An arginine on a loop of endoribonuclease L-PSP, from Alphaproteobacteria, marks one end of the target site, where an exposed strand runs beside a helix. All structures and binding changes here come from computational prediction, not laboratory measurement.

Target: MPEGVEDQVRSAFEKIGSVLAEAGLGHDAIVEMTTYHVGIEDHFDLFNEIRCEYVTEPFPAWTAVEVASLRRPGAIVEIRVIASSV

Starting 74-residue minibinder: QSKKMYIVITWLVSPDGKVSLLQAVVIKPSSDDPEVKEIARRIFNKARELVREDDDDDDDDYDDFFFSLLFFSQ

A model of the two together, with the target as the first chain:
């Protein structure tokens, strides 16, 4: 697994959390997550390992699918989350 | 519950170190509350800040940055 992929996935979850923190929320407010992977077999296990560092119980509904490409050249995963406030 | 909102964040990950925010949307069924509007502004500003931190390139060709603040008036 490339080291840059791990760092960038971790950074993405940290930044998602930073945006949610502006509403007083953390990763535990995420209720739905959809991920779109280019070459899912190449990176999915690493992605899932990192996801578990940030997203814990209560777990969101999660769908992961493989796609042929993403809108930005070189992108490997697109992460969409929906969080709910109190 | 008048303060309930949903936050939709779409984030793109690339191995080259560029992280692109594709979308940050705040959805609120009754959104005239100034407190909710201020939270939405903070979310928008934070998202812009984080994209700027990751993008060191002077990319004049396009900005894939789409921010939507959705307020549903009743």
């Amino acid at each position: 697994m490339p080291e840059g992929v791990e760092d960038q996935v971790r950074s993405a979850f940290e930044k998602i959390g930073s945006v949610l923190a502006e509403a007083g929320l953390g990763h535990d407010a995420i209720v739905e997550m959809t991920t779109y992977h280019v070459g899912i077999e190449d990176h999915f296990d690493l992605f899932n390992e990192i996801r578990c560092e940030y997203v814990t119980e209560p777990f969101p509904a999660w769908t992961a699918v493989e796609v042929a490409s993403l809108r930005r050249p070189g992108a490997i995963v697109e992460i969409r989350v929906i969080a709910s406030s109190v | 519950q008048s303060k309930k909102m949903y936050i939709v964040i779409t984030w793109l990950v690339s191995p080259d170190g560029k992280v692109s925010l594709l979308q940050a949307v705040v959805i609120k069924p009754s959104s005239d509350d100034p407190e909710v509007k201020e939270i939405a502004r903070r979310i928008f500003n934070k998202a812009r800040e984080l994209v700027r931190e990751d993008d060191d390139d002077d990319d004049d060709d396009y900005d894939d940055f789409f921010f939507s603040l959705l307020f549903f008036s009743q």

Each candidate mutates the parent, the best binder so far, and replaces it only by improving on it.

## Candidate 1

Binder Ala47 grazes target Val19, and Leu50 rests against target Lys15. Would A47N with L50I likely compromise the binder's hold?

Result: Yes, a weaker hold is predicted. Asn47 has no steady contact, and Ile50 only skims the target helix. Polar asparagine may suit this greasy spot poorly, though neither mutation is isolated.

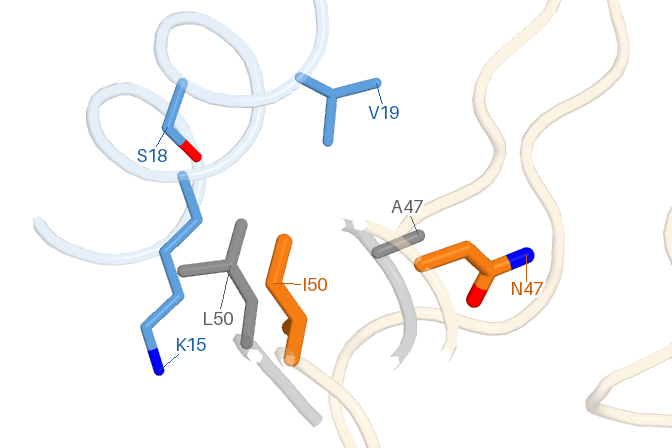
A47N and L50I near target Lys15, Ser18 and Val19, with old side chains gray, new ones orange and target residues blue. These views use one predicted model apiece and draw its polar contacts as dashes; the text follows the consensus of the predictions, so the two can differ.

## Candidate 2

Binder Ile43 lies against target Val19, while Tyr62 brushes target Pro73. Is I43R with Y62H better, worse or the same?

Result: Far worse in the prediction, which cannot place the binder reliably. A long, charged side chain against valine is a plausible cause.

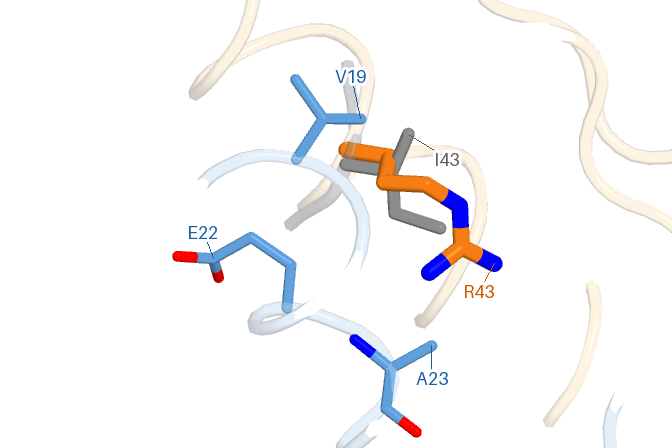
I43R near target Val19, Glu22 and Ala23.

## Candidate 3

Binder Ile7 contacts target Leu20, and Asp16 forms a salt bridge with target Arg72. Would I7Y with D16L be expected to bind less well than the parent?

Result: Yes, weaker binding is predicted. Tyr7 keeps its backbone pairing but shifts onto target Ala23, Leu25 and Ala83, and Leu16 loses the bridge. Either change could be responsible.

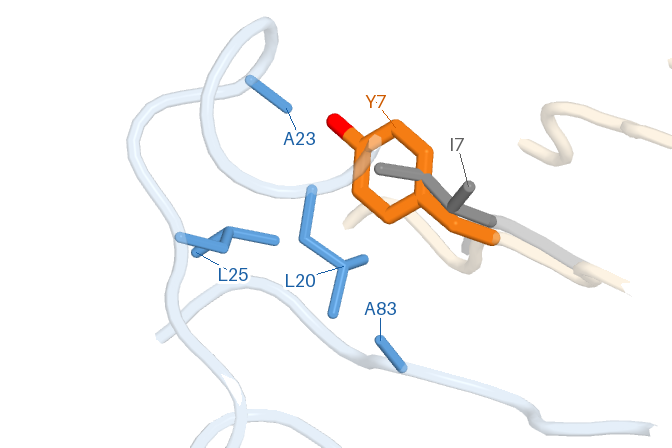
I7Y near target Leu20, Ala23, Leu25 and Ala83.

## Candidate 4

Binder Lys18 touches like-charged target Arg72, with a backbone hydrogen bond, and Leu22 meets target Glu78. Would K18E with L22F likely loosen the hold?

Result: Unlikely; the modelled hold stays about the same. Neither new residue makes steady contact. Relief of charge repulsion may offset the losses.

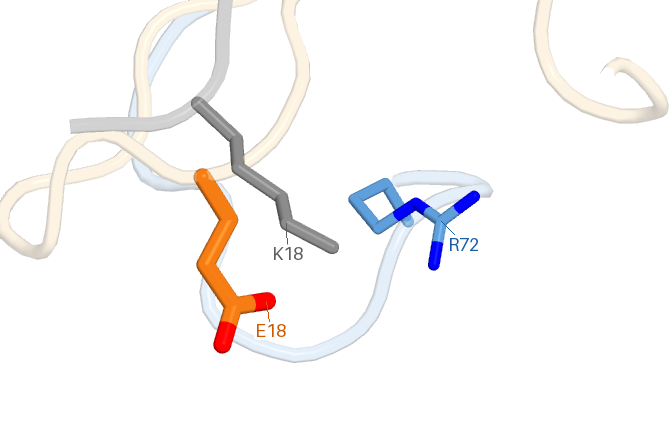
K18E beside target Arg72.

## Candidate 5

Binder Lys3 and Lys18 make backbone hydrogen bonds to target Ser85 and Arg72, respectively. Is K3F with K18Q better, worse or the same?

Result: Worse, as computed. Phe3 keeps its bond, while Gln18 merely grazes target Gln8. The contacts leave this unexplained, since candidate 4 also gives up the arginine contact.

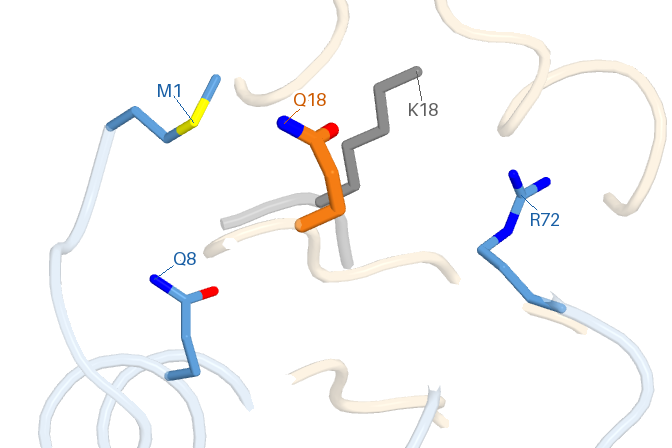
K18Q with target Met1, Gln8 and Arg72.

## Candidate 6

Binder Ile9 sits among target Ile16, Val19, Leu20 and Val81, and binder Ile43 also touches that Val19. Would I9L with I43V be expected to bind less well than the parent?

Result: No, better binding is predicted, and both carry forward. Leu9 retains these contacts except Leu20, while Val43 only skims the target helix. The pair may fit together more comfortably, but neither earns separate credit.

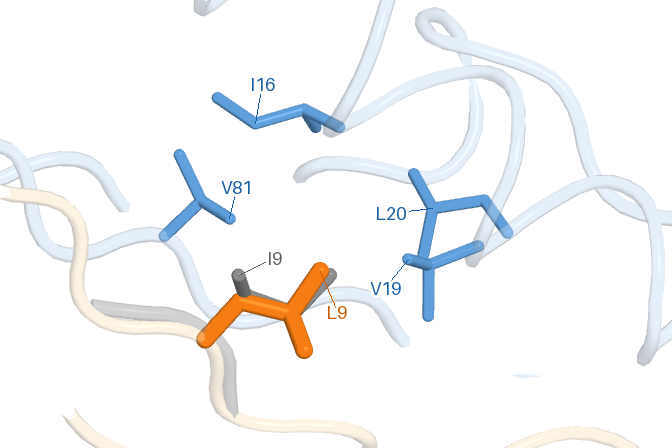
I9L among target Ile16, Val19, Leu20 and Val81.

## Candidate 7

Binder Arg42 and Asp64 form salt bridges with target Glu22 and Arg71, respectively. Would R42P with D64N likely compromise the hold?

Result: Yes, the predicted hold weakens. Both bridges vanish, as does a hydrogen bond to the target's Glu22 backbone. These losses probably matter, and proline may also distort the binder helix.

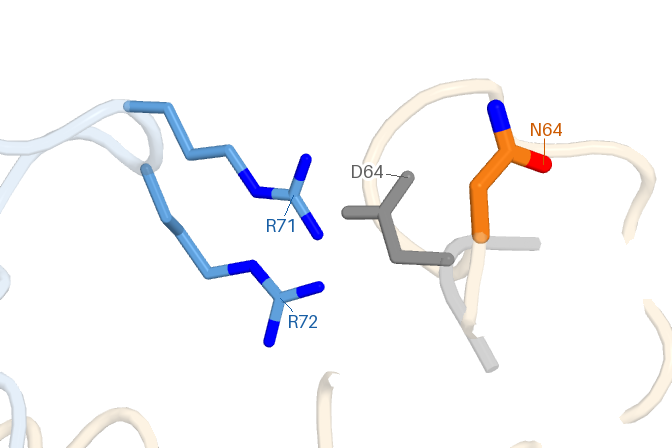
D64N near target Arg71 and Arg72.

## Candidate 8

Binder Lys4 hydrogen-bonds to target Ser84, and Ile39 touches target Ala23. Is K4V with I39V better, worse or the same?

Result: About the same, as modelled. Val39 keeps its contact, while Val4 trades the bond for packing against target Val86, perhaps an even exchange.

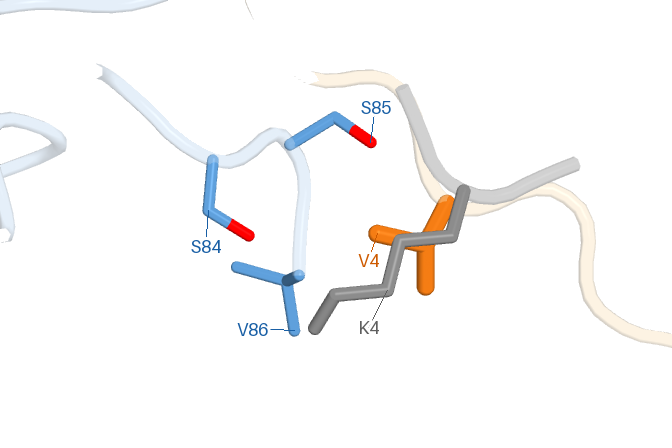
K4V near target Ser84, Ser85 and Val86.

## Candidate 9

Binder Tyr6 lies against target Ile82 and Ser84, and Trp11 against target Lys15 and Ile16. Would Y6F with W11F be expected to bind less well?

Result: No, better binding is expected, and both join the parent. The phenylalanines keep the same partners, while binder Pro15 shifts from target Val5 to Gly74. Smaller, nonpolar rings may settle better, though the contacts reveal no clear cause.

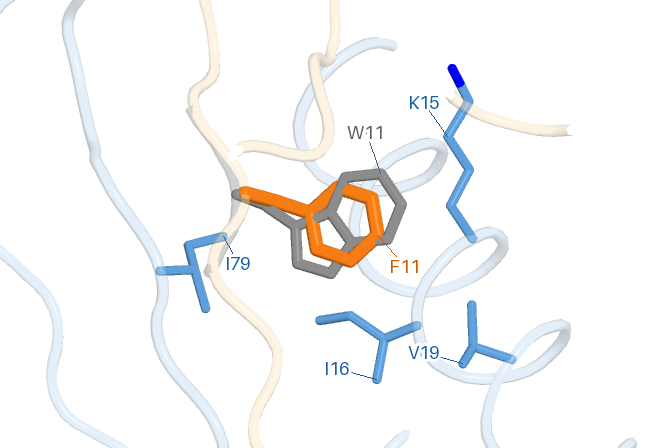
W11F near target Lys15, Ile16, Val19 and Ile79.

## Candidate 10

Binder Leu12 nestles among target Leu70, Arg72, Ala75 and Glu78. Binder Pro15 touches target Gly74, Leu50 touches target Lys15, and Phe66 has no steady partner. Would L12I, P15K, L50I and F66I together likely loosen the hold?

Result: Unlikely; a similar hold is predicted. Ile12 and Ile50 preserve their contacts, suggesting isoleucine fits both places. Binder Lys15 pairs backbones with target Gly74 and touches Ile76.

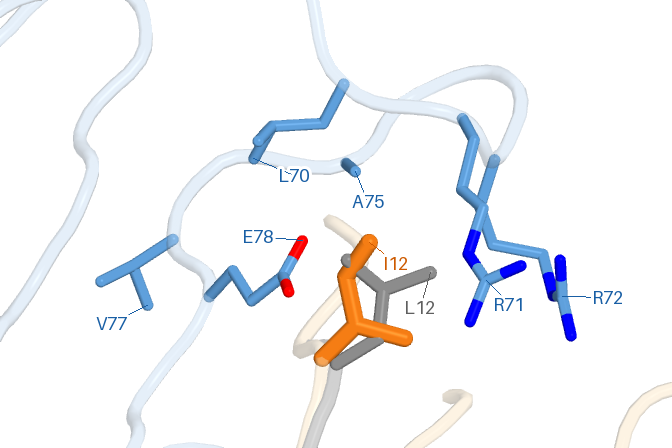
L12I among target Leu70, Arg72, Ala75 and Glu78.

## Candidate 11

Binder Lys4 bonds to target Ser84 and Ser85, Leu9 fills the hydrophobic groove between target helix and strand, Pro15 meets target Gly74, and Phe65 lacks steady contact. Is K4R with L9G, P15A and F65H better, worse or the same?

Result: Far worse, by prediction. Gly9 keeps only its backbone bond to target Val81, and Arg4 loses its bonds, although Ala15 gains some. The emptied groove is the likeliest cause, but is not isolated.

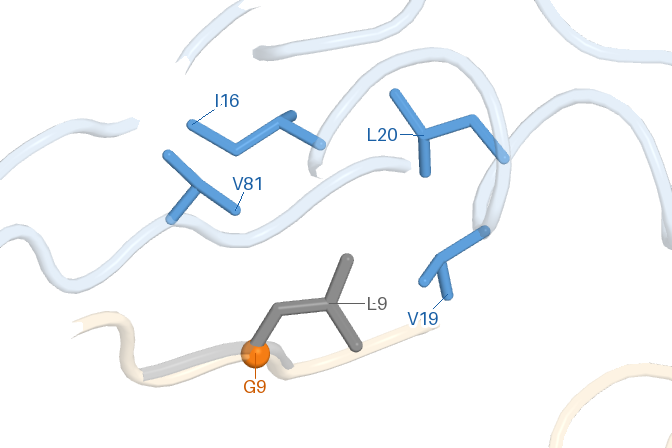
L9G among target Ile16, Val19, Leu20 and Val81.

## Candidate 12

Binder Lys4 bonds to target Ser84 and Ser85, and Pro15 rests on target Gly74. Would K4I with P15K be expected to bind less well than the parent?

Result: No, comparable binding is predicted. Ile4 meets target Val86, and binder Lys15 engages target Gly74 and Ile76 again, possibly balancing the lost bonds.

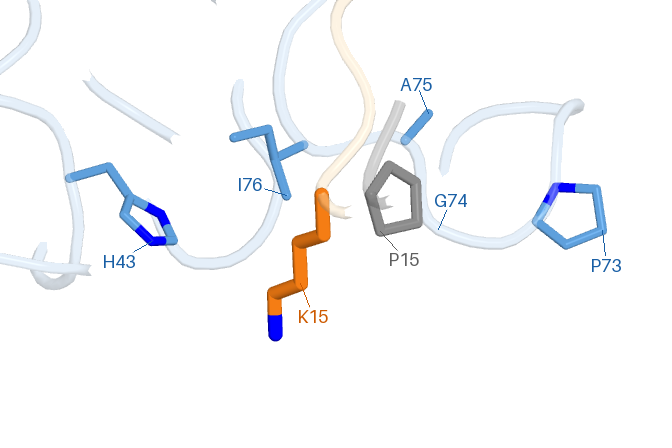
P15K near target His43, Pro73, Gly74 and Ile76.

## Candidate 13

Binder Val8 contacts target Arg80 and Ile82, and Pro15 target Gly74. Would V8I with P15K likely compromise the hold?

Result: Unlikely; the computed hold hardly changes. Ile8 keeps the same partners, and binder Lys15 repeats its backbone bond. The extra bulk apparently adds little.

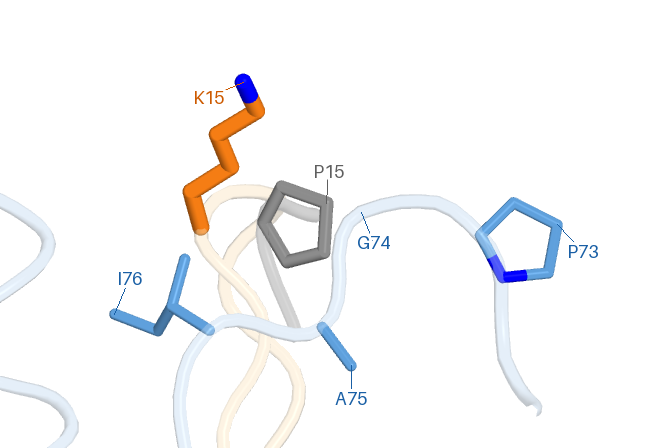
P15K beside target Pro73, Gly74, Ala75 and Ile76.

## Candidate 14

Binder Asp16 now only grazes target Gln8, and Ala47 lacks steady contact. Is D16N with A47I better, worse or the same?

Result: About the same in the prediction. Ile47 reaches target Val19, while Asn16 has no steady partner. Losses elsewhere, including binder Arg42's hydrogen bond to target Glu22, may cancel the gains.

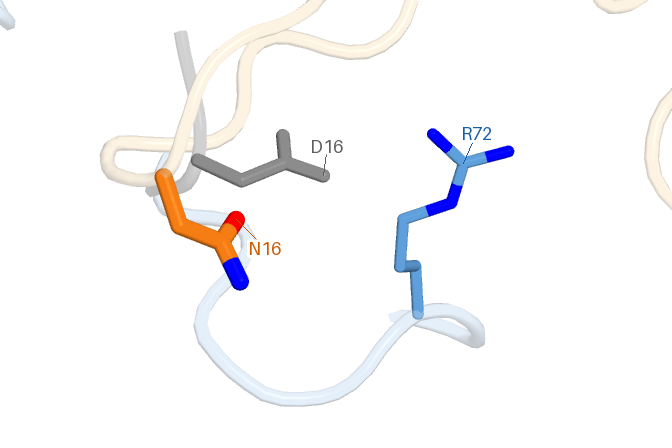
D16N with target Arg72.

## Candidate 15

Binder Leu12 contacts target Leu70, Arg72, Ala75 and Glu78, and Ser20 hydrogen-bonds to that arginine. Would L12F with S20H be expected to bind less well than the parent?

Result: Yes, weaker binding is predicted. Phe12 loses target Leu70, and His20 loses the hydrogen bond. The rings may be too bulky for this loop.

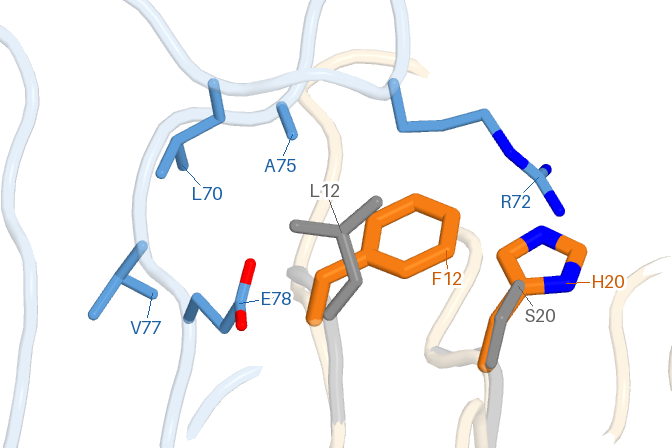
L12F and S20H near target Leu70, Arg72, Ala75 and Glu78.

## Candidate 16

Binder Met5 pairs backbones with target Ser85, Ser14 bonds to target Arg72, Pro15 touches target Gly74, and Val36 lacks steady contact. Would M5I, S14D, P15K and V36L together likely loosen the hold?

Result: Unlikely; the predicted hold tightens, and all four carry forward. Ile5 keeps its bonds, Asp14 only skims the target's Arg72 loop, binder Lys15 pairs with target Gly74, and Leu36 still has no partner. Aspartate may complement the arginine's charge, but no mutation is isolated, and earlier candidates containing P15K only tie.

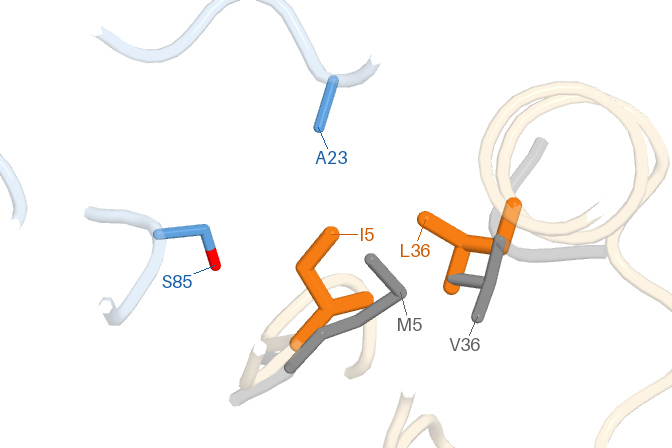
M5I and V36L with target Ala23 and Ser85.

## Candidate 17

Binder Val8 touches target Arg80 and Ile82, and Val13 target Gln8, Ile76 and Val77. Is V8I with V13I better, worse or the same?

Result: About the same, as computed. Ile8 keeps its partners and Ile13 adds target Val9 and Ala12, suggesting valine already suffices.

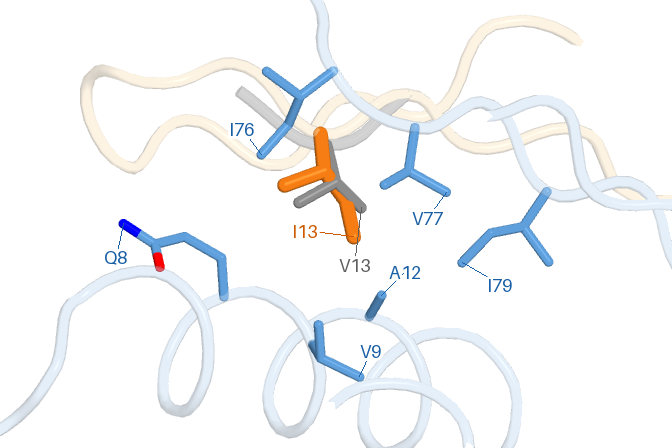
V13I near target Gln8, Val9, Ala12, Ile76 and Val77.

## Candidate 18

Binder Val13 lies against target Gln8, Ile76 and Val77, while Arg41 has no steady partner. Would V13I with R41A be expected to bind less well than the parent?

Result: No, comparable binding is expected. Ile13 again reaches target Val9 and Ala12 without evident benefit, and Ala41 seems to lie outside the interface.

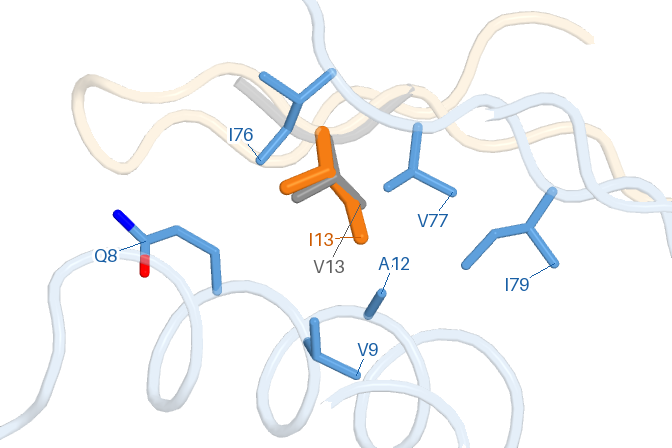
V13I among target Gln8, Val9, Ala12, Val77 and Ile79.

## What this target wants

Candidate 16 is the best design, predicted to bind far better than the start. It carries M5I, Y6F, I9L, W11F, S14D, P15K, V36L and I43V.

Final binder: QSKKIFIVLTFLVDKDGKVSLLQAVVIKPSSDDPELKEIARRVFNKARELVREDDDDDDDDYDDFFFSLLFFSQ

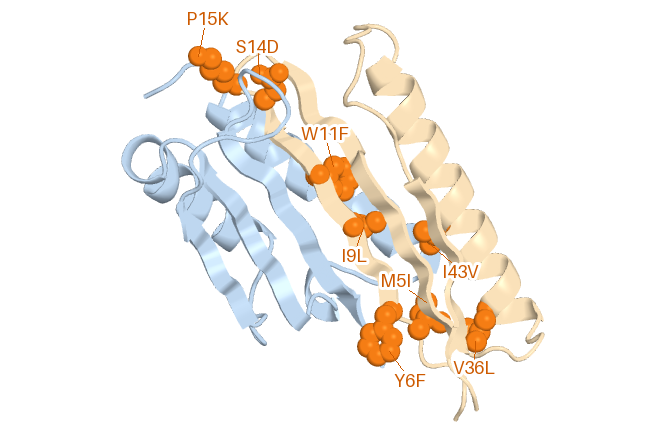
The final complex, with target pale blue, binder pale orange and side chains that differ from the start as orange spheres.

The predictions favor a binder strand whose positions 7, 9, 11 and 13 pair backbones with the target strand from Ile76 to Ala83. Their side chains should be hydrophobic to meet the target helix: isoleucine at 7, leucine at 9, phenylalanine at 11, and valine or isoleucine at 13. Near target Arg72, they favor leucine or isoleucine at binder position 12 and serine at 20. The binder helix contributes a small hydrophobe at 43, with Arg42 and Asp54 complementing target Glu22 and Lys15.

Though tested only in combinations, the changes most worth avoiding are glycine at 9 and arginine at 43, followed by aromatic rings at 7 or 12 and proline at 42. Extra contacts alone do not ensure better predicted binding.